The target is a DUF4439 domain-containing protein from Lawsonella, possibly just one domain of it: MVAGCTQGRQNTVDPLYQLLASAQSDVAAASSLRSSSAHVNDVITVRKAHIAALQAEISRQEKLWEKPATPSSSAPHTVGSLKKLRRHLTDASQEALTVVASSAGYRAGLAGSIAASCNALAKVVLS

The starting design is a 71-residue minibinder: MKEETKEVSKEIKELLKEAEDKKELVKALYKLRKPLIKAFEAAGEDEKERKEAFKSVWKNTKLTIEVVKKN

Predicted complex (target, then binder):
Amino acid sequence: MVAGCTQGRQNTVDPLYQLLASAQSDVAAASSLRSSSAHVNDVITVRKAHIAALQAEISRQEKLWEKPATPSSSAPHTVGSLKKLRRHLTDASQEALTVVASSAGYRAGLAGSIAASCNALAKVVLS
Amino acid sequence: MKEETKEVSKEIKELLKEAEDKKELVKALYKLRKPLIKAFEAAGEDEKERKEAFKSVWKNTKLTIEVVKKN
């Protein structure tokens, strides 16, 4: 009997939820830093597009099941500087690349695009 | 299937690693088209579904390209 493995599924979070939470955190952090740099608006624009795509895909797969709790109840991560936001984006790129490696189809493509966008934001927009 | 997306992930990482300035990054982002298509092919979706899904992902990638170009 291998019952231990089956209990993890109610705790297993779709990897896209991790990417969604990361994007929401970046939007919150960038919004609090607007007075420090106008370039954070580009971070907000791009990461909001990721939020929309991630929410749409998560909803598409879960509309036949109970609706997940709204992501807006997540505790936002506070990032107190542009340097920390840049590091967060670099980390988000690496996380998205691991999602590509463990996914297929639309999910892998979306994660790949997210990884590239986060890399570009960190390297060019917030450099 | 998973092996193909592991290769896709690695290919994307290498493209992004090479690009250090704005001009090179724009080129790298356009070069993503091939590995992103590979990710959709790995899922075995029919051509119509693959094209619609790719169009959505590519739209977000192009948004990033425009942001990079203006900065």

Its three helices lie against a mostly helical surface. Helix 1 rests on the target's L97, V100 and A101, helix 2 follows the target from G105 to V124, and helix 3 runs from the target's Y106 past S113 and S117 to D42. Mutations are always in the binder, and the residues they touch are the target's. Nothing here is measured: every structure is predicted, and every outcome comes from comparing predicted interfaces.

What happens with K6→R, E20→Y, L36→I and V68→M? K6 rests on A101, L36 covers G109 and G112, V68 grazes A120 and V124, and E20 has no steady contact. The calculation disfavors this design. M68 settles on A120 and V124, but I36 only skims G109, and the binder's T5 loses two backbone hydrogen bonds. Those losses may outweigh the gain.

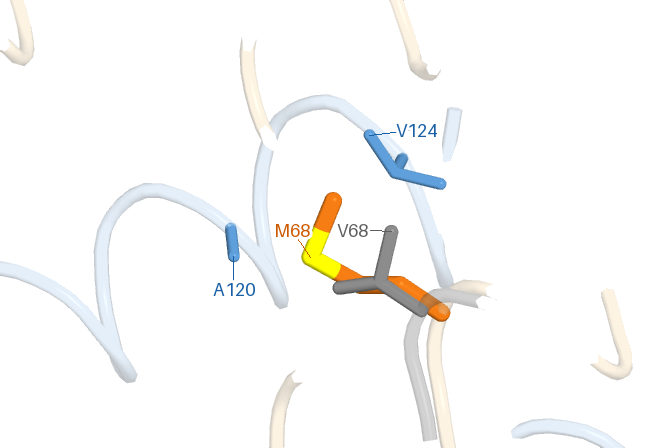
V68→M beside A120 and V124, with the old side chain gray, the new one orange and target residues blue. Dashes in these pictures mark polar contacts in a single prediction; only those that persist from model to model count as bonds in the text.

How do S56→E and N60→L fare? In helix 3, S56 brushes Y106, while N60 lightly touches A49, A53, L110, S113 and S117. The pair is favored by the calculation and becomes the running best. E56 still only brushes Y106, but L60 packs against A49 and H50. Replacing a loosely held amide with a hydrophobic side chain probably helps, though neither mutation is tested alone.

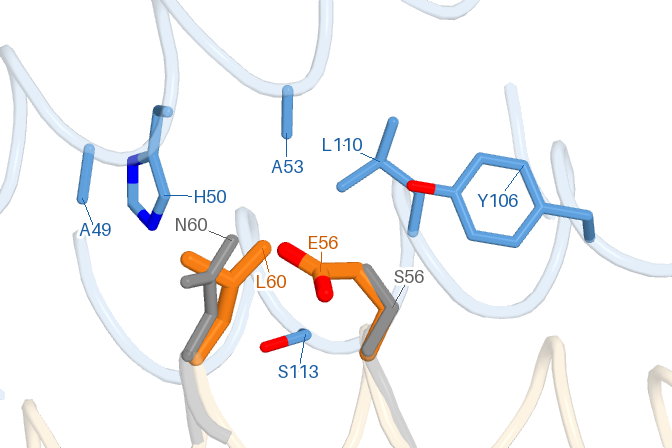
N60→L and S56→E near the target's A49, H50 and Y106.

What about K22→E and K70→R? K22 grazes V124, and K70 forms a salt bridge with D42. The calculation sees little difference, and neither is kept. E22 grazes the same valine, and arginine preserves the positive charge and the bridge.

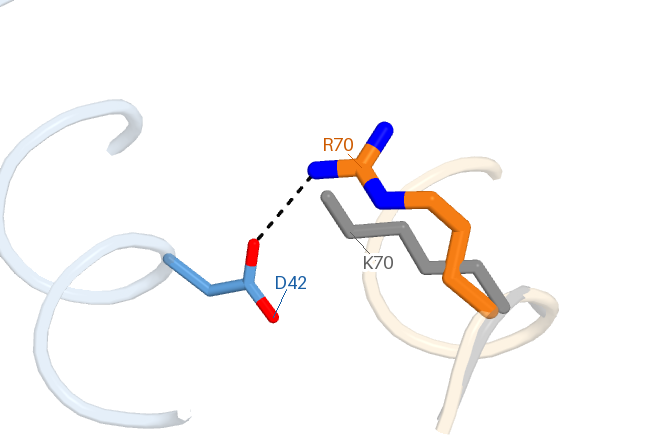
K70→R beside the target's D42.

What follows from A19→N and N71→K? The backbone of A19 hydrogen-bonds to K123, while N71 bonds to H39 and D42 and lies on V125. The result is level with the running best, which stays. N19 loses its bond, and K71 rests on H39 and V125 while bonding to V124's backbone, so the end of the chain seems adaptable.

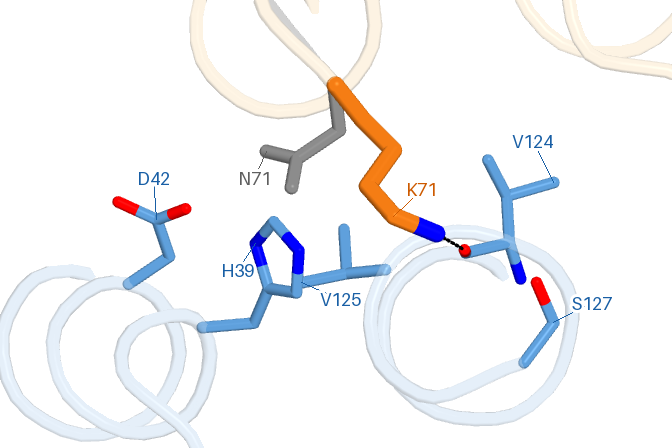
N71→K among the target's H39, D42, V124 and V125.

Do K2→V and A43→S matter? K2 now just reaches A101, and A43 sits against A104. The design is neither favored nor disfavored, and is set aside. Both new residues make only glancing contacts, suggesting that this edge contributes little.

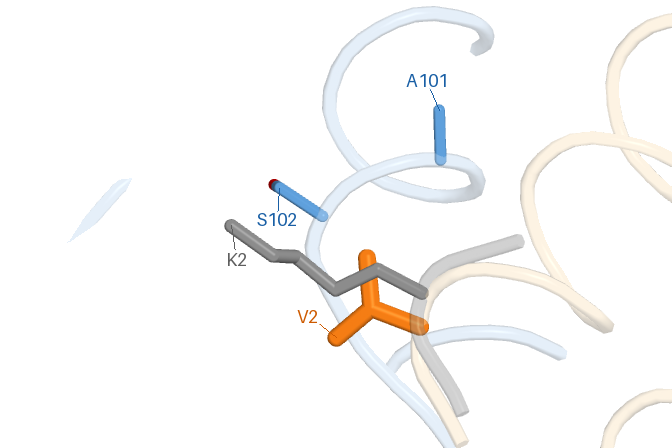
K2→V near the target's A101 and S102.

What comes of E56→N and V57→I? E56 skims Y106, and V57 nestles against Y106, G109 and L110. These mutations are strongly disfavored by the calculation, which finds no reliable binding arrangement. Isoleucine's extra carbon may crowd a close fit, but there are no dependable contacts to confirm that or to clear N56.

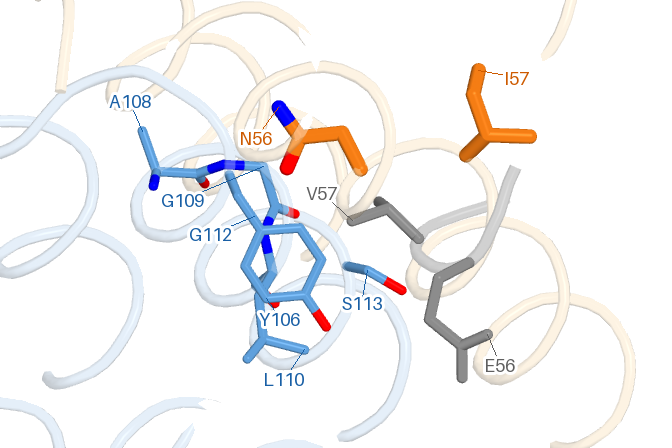
V57→I and E56→N laid onto the earlier design's pose, near the target's Y106, G109 and L110.

How are A53→M and N71→D received? The binder's A53 lies on Y106, and N71 bonds to H39 and D42. The calculation is indifferent, so the running best stands. M53 stays on Y106. D71 keeps the H39 bond but puts a negative charge near D42, apparently at little cost at the chain's end.

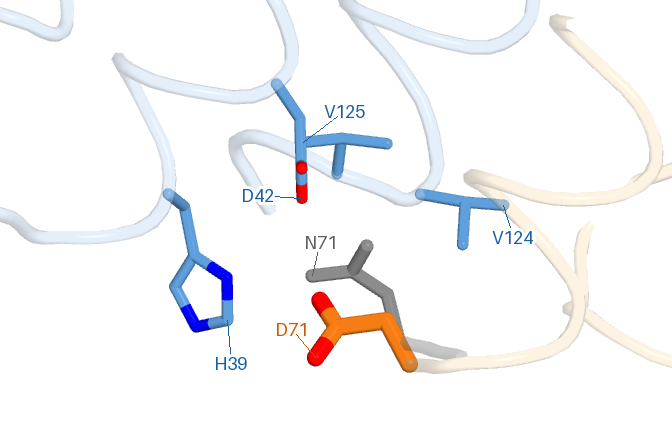
N71→D beside the target's H39 and D42.

And K2→N with A53→D? The outgoing residues graze A101 and lie on Y106, respectively. The calculation favors this design, making it the running best. N2 packs against S102, D53 stays on Y106, and the binder's E56 gains a hydrogen bond to that tyrosine. Its hydroxyl may suit polar neighbors, though the credit cannot be divided.

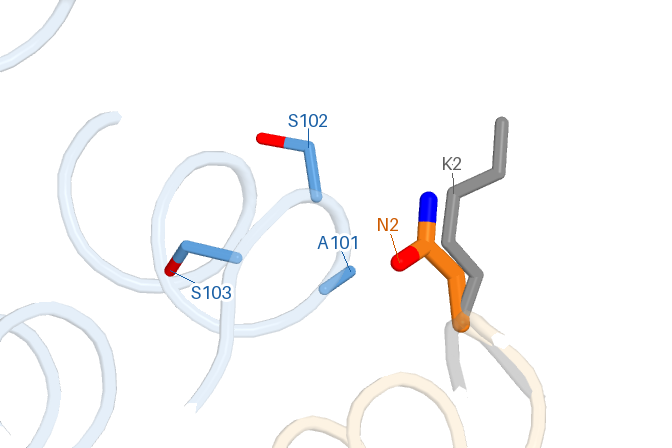
K2→N near the target's A101, S102 and S103.

Where do L25→V, F40→I, K48→E and V67→I lead? L25 rests on A120 and V124, F40 on G105, Y106 and G109, and V67 on D42 and V46, while K48 makes no lasting contact. Favored by the calculation, all four are carried forward. V25 keeps its partners, I40 keeps the glycines, I67 adds T45, and E48 stays clear. The binder's K22 and V68 now close on V124. Better packing at that end may offset losses elsewhere, including the E56 hydrogen bond.

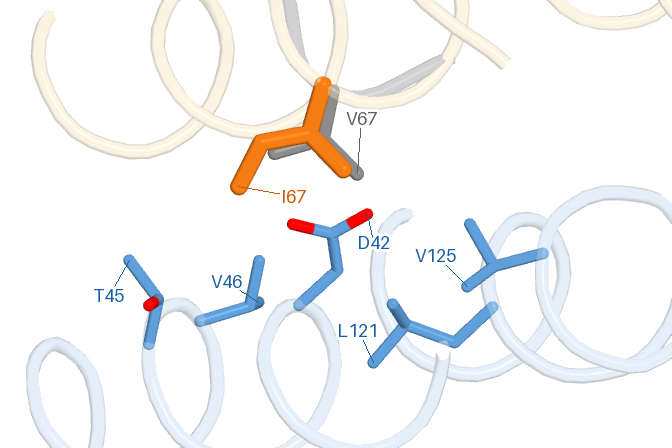
V67→I beside the target's D42, T45 and V46.

What do S9→V, A39→L, E45→I and I67→K do? S9 bonds to L97's backbone, A39 meets G105 and A108, I67 touches D42, T45 and V46, and E45 has no steady partner. The calculation rates the design about even, and it is not kept. L39 adds V100 and G109, and K67 forms a salt bridge with D42, but V9 and the binder's T5 lose hydrogen bonds. Gains and losses may cancel.

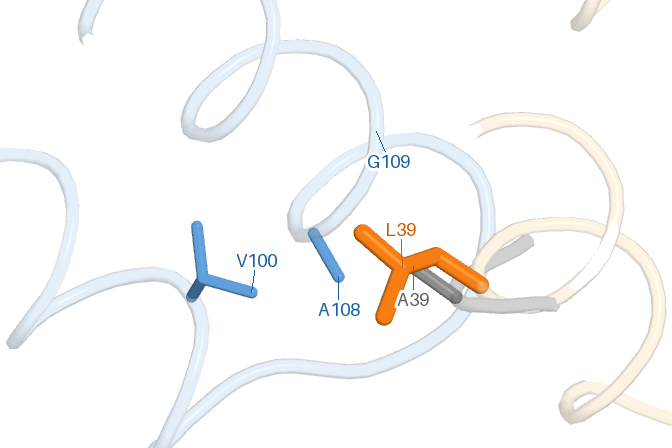
A39→L near the target's V100, A108 and G109.

How about the isomer swaps L29→I and L60→I? The leucines pack against A116 and A49, respectively. The outcome hardly moves, and both leucines stay. The isoleucines touch the target only lightly, so a somewhat looser hydrophobic fit seems tolerable here.

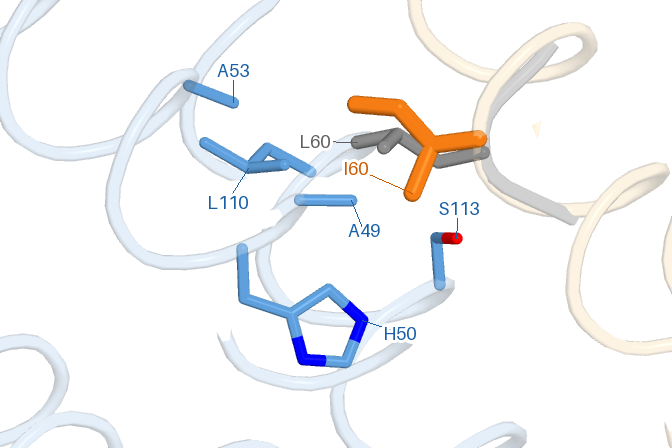
L60→I near the target's A49, H50 and L110.

What is the effect of L29→Y and I40→Q? In helix 2, L29 sits on A116, and I40 on G105 and G109. The calculation disfavors them heavily. Y29 bonds to N119 and the backbone of A116 and A120, while Q40 trades G109 for Y106, and the binder's V25 leaves A120. Despite the new hydrogen bonds, extra bulk or polarity may unsettle this close-packed face.

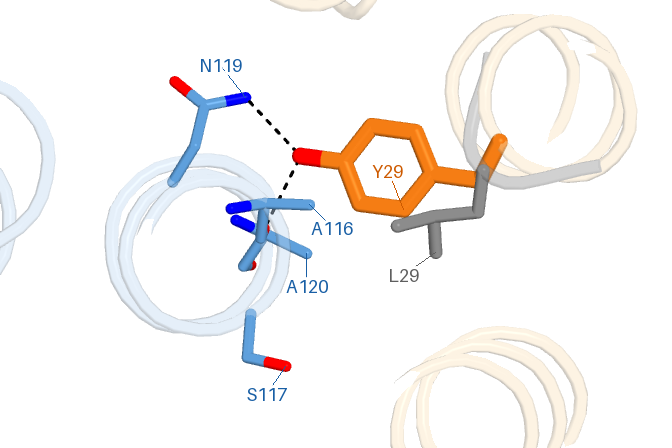
L29→Y beside the target's A116, N119 and A120.

What if T5→I accompanies L60→S? T5 bonds to the backbone of V100 and S103, and L60 lies on A49. This design is disfavored by the calculation. I5 packs on V100 and A108 but has no hydroxyl for those bonds, and little S60 only skims the surface. Either loss could be responsible.

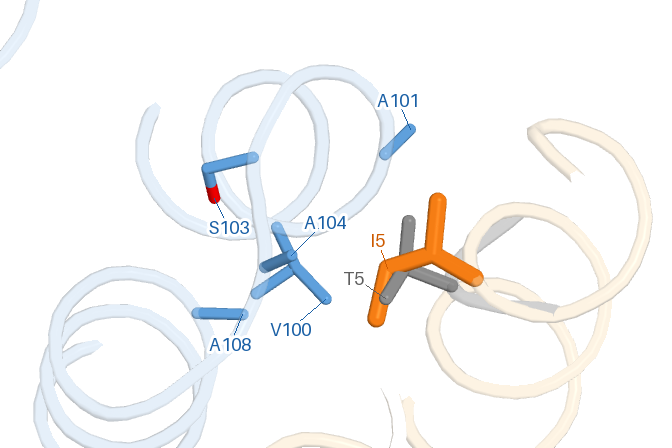
T5→I near the target's V100, S103 and A108.

How do L16→F, L36→R, L60→I and V68→I play out? L16 touches A116, N119 and K123, L36 covers G109 and G112, L60 meets A49, and V68 meets V124. The calculation comes down strongly against them. The binder shifts, F16 loses steady contact, and the other three merely graze the target. Since I60 was tolerated earlier, the bulky ring or the charge over the glycines is a likelier cause.

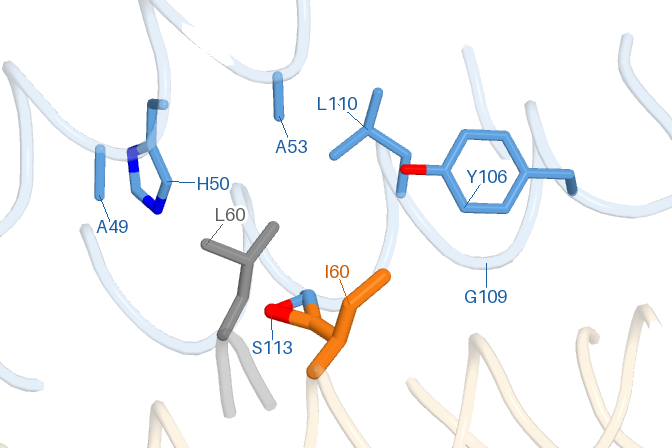
L60→I near the target's A49, H50 and S113.

What of K6→Y and I40→L? K6 leans on A101, and I40 on G105 and G109. The calculation shows no real preference, so neither is adopted. Y6 just brushes A101 and L40 keeps only G105, suggesting some latitude at both positions.

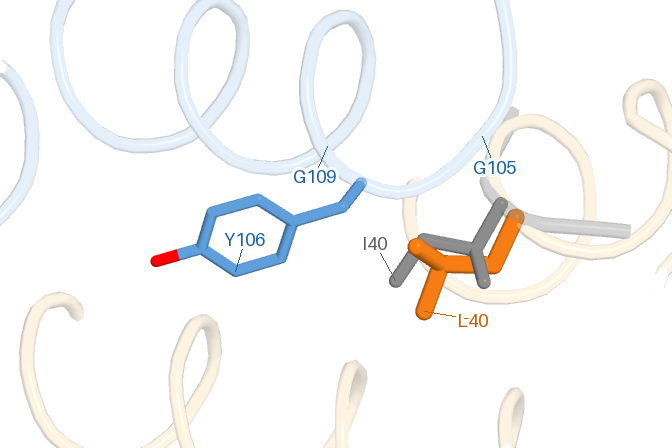
I40→L near the target's G105, Y106 and G109.

How does A39→L go with D53→A? A39 shares a backbone hydrogen bond with G105 and touches A108, while D53 lies on Y106. The pair is sharply disfavored by the calculation. The binder moves, and neither new residue keeps a steady contact. Both appeared in earlier designs without such harm, so context may matter, but the contacts do not explain why.

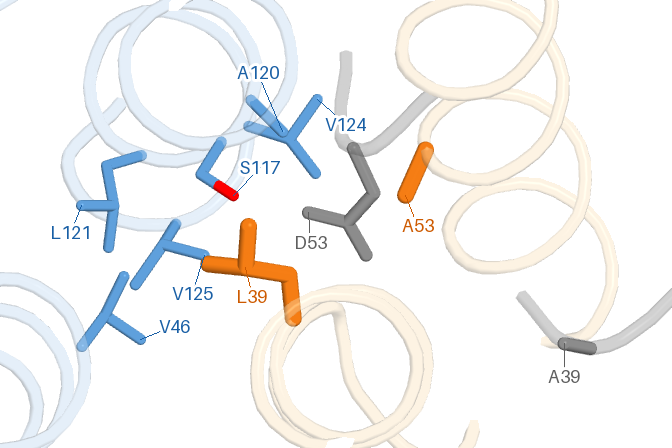
A39→L and D53→A, with the old binder laid onto the new pose and the target's V46, S117, A120 and V124 drawn.

What results from I12→L, L36→M, I40→M and K70→R? I12 rests on L97, L36 and I40 together cover G105, G109 and G112, and K70 by now has no steady contact. The calculation prefers the running best. L12 keeps L97 and R70 brushes D42, but M36 moves to S113, M40 lies on G105 and Y106, and the binder's A39 loses its bond to G105. Uncovering G109 and G112 plausibly contributes.

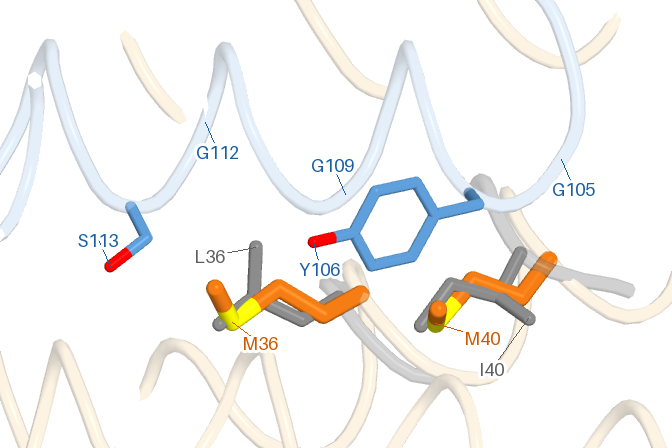
I40→M and L36→M near the target's G105, G109, G112 and S113.

And what about K6→L with E56→K? K6 leans on A101, and E56 skims Y106. The design comes out about equal and is not retained. L6 grazes A101 and K56 packs against Y106, so a negative charge at position 56 seems unnecessary.

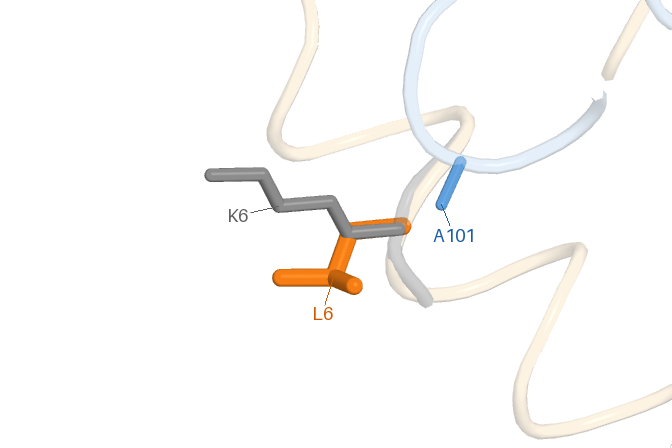
K6→L beside the target's A101.

The best design overall carries K2→N, L25→V, F40→I, K48→E, A53→D, S56→E, N60→L and V67→I. The calculation strongly favors it over the start and predicts its interface with confidence: MNEETKEVSKEIKELLKEAEDKKEVVKALYKLRKPLIKAIEAAGEDEEERKEDFKEVWKLTKLTIEIVKKN

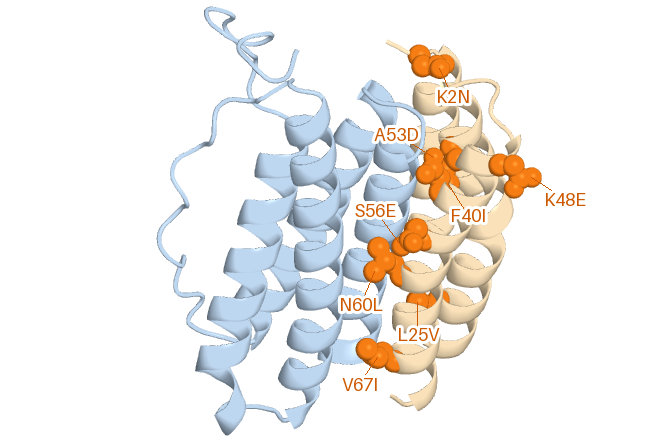
The final complex, with the target pale blue, the binder pale orange and side chains that differ from the start as orange spheres.

What does this target want from a binder? The predictions favor close hydrophobic packing on its stretch of glycines and alanines, where small side chains leave the backbone accessible. The binder's L36 and I40 cover G105, G109 and G112, with V57 against Y106 and G109. L16, V25 and L29 cover the patch from A116 to V124, while L60 and I67 supply aliphatic contacts at A49 and V46. The favored designs also keep small hydroxyl side chains, with T5 and S9 bonding to the target's backbone and T61 and T64 to S113 and S117. D53 fits beside Y106, and binder positions 2, 6, 70 and 71 appear more forgiving.

Since mutations always came in groups, the cautions are inferences. The predictions favor leaving L36 and V57 alone, keeping the hydroxyl at position 5, and avoiding aromatic bulk at 16 and 29 or polar side chains at 40 and 60.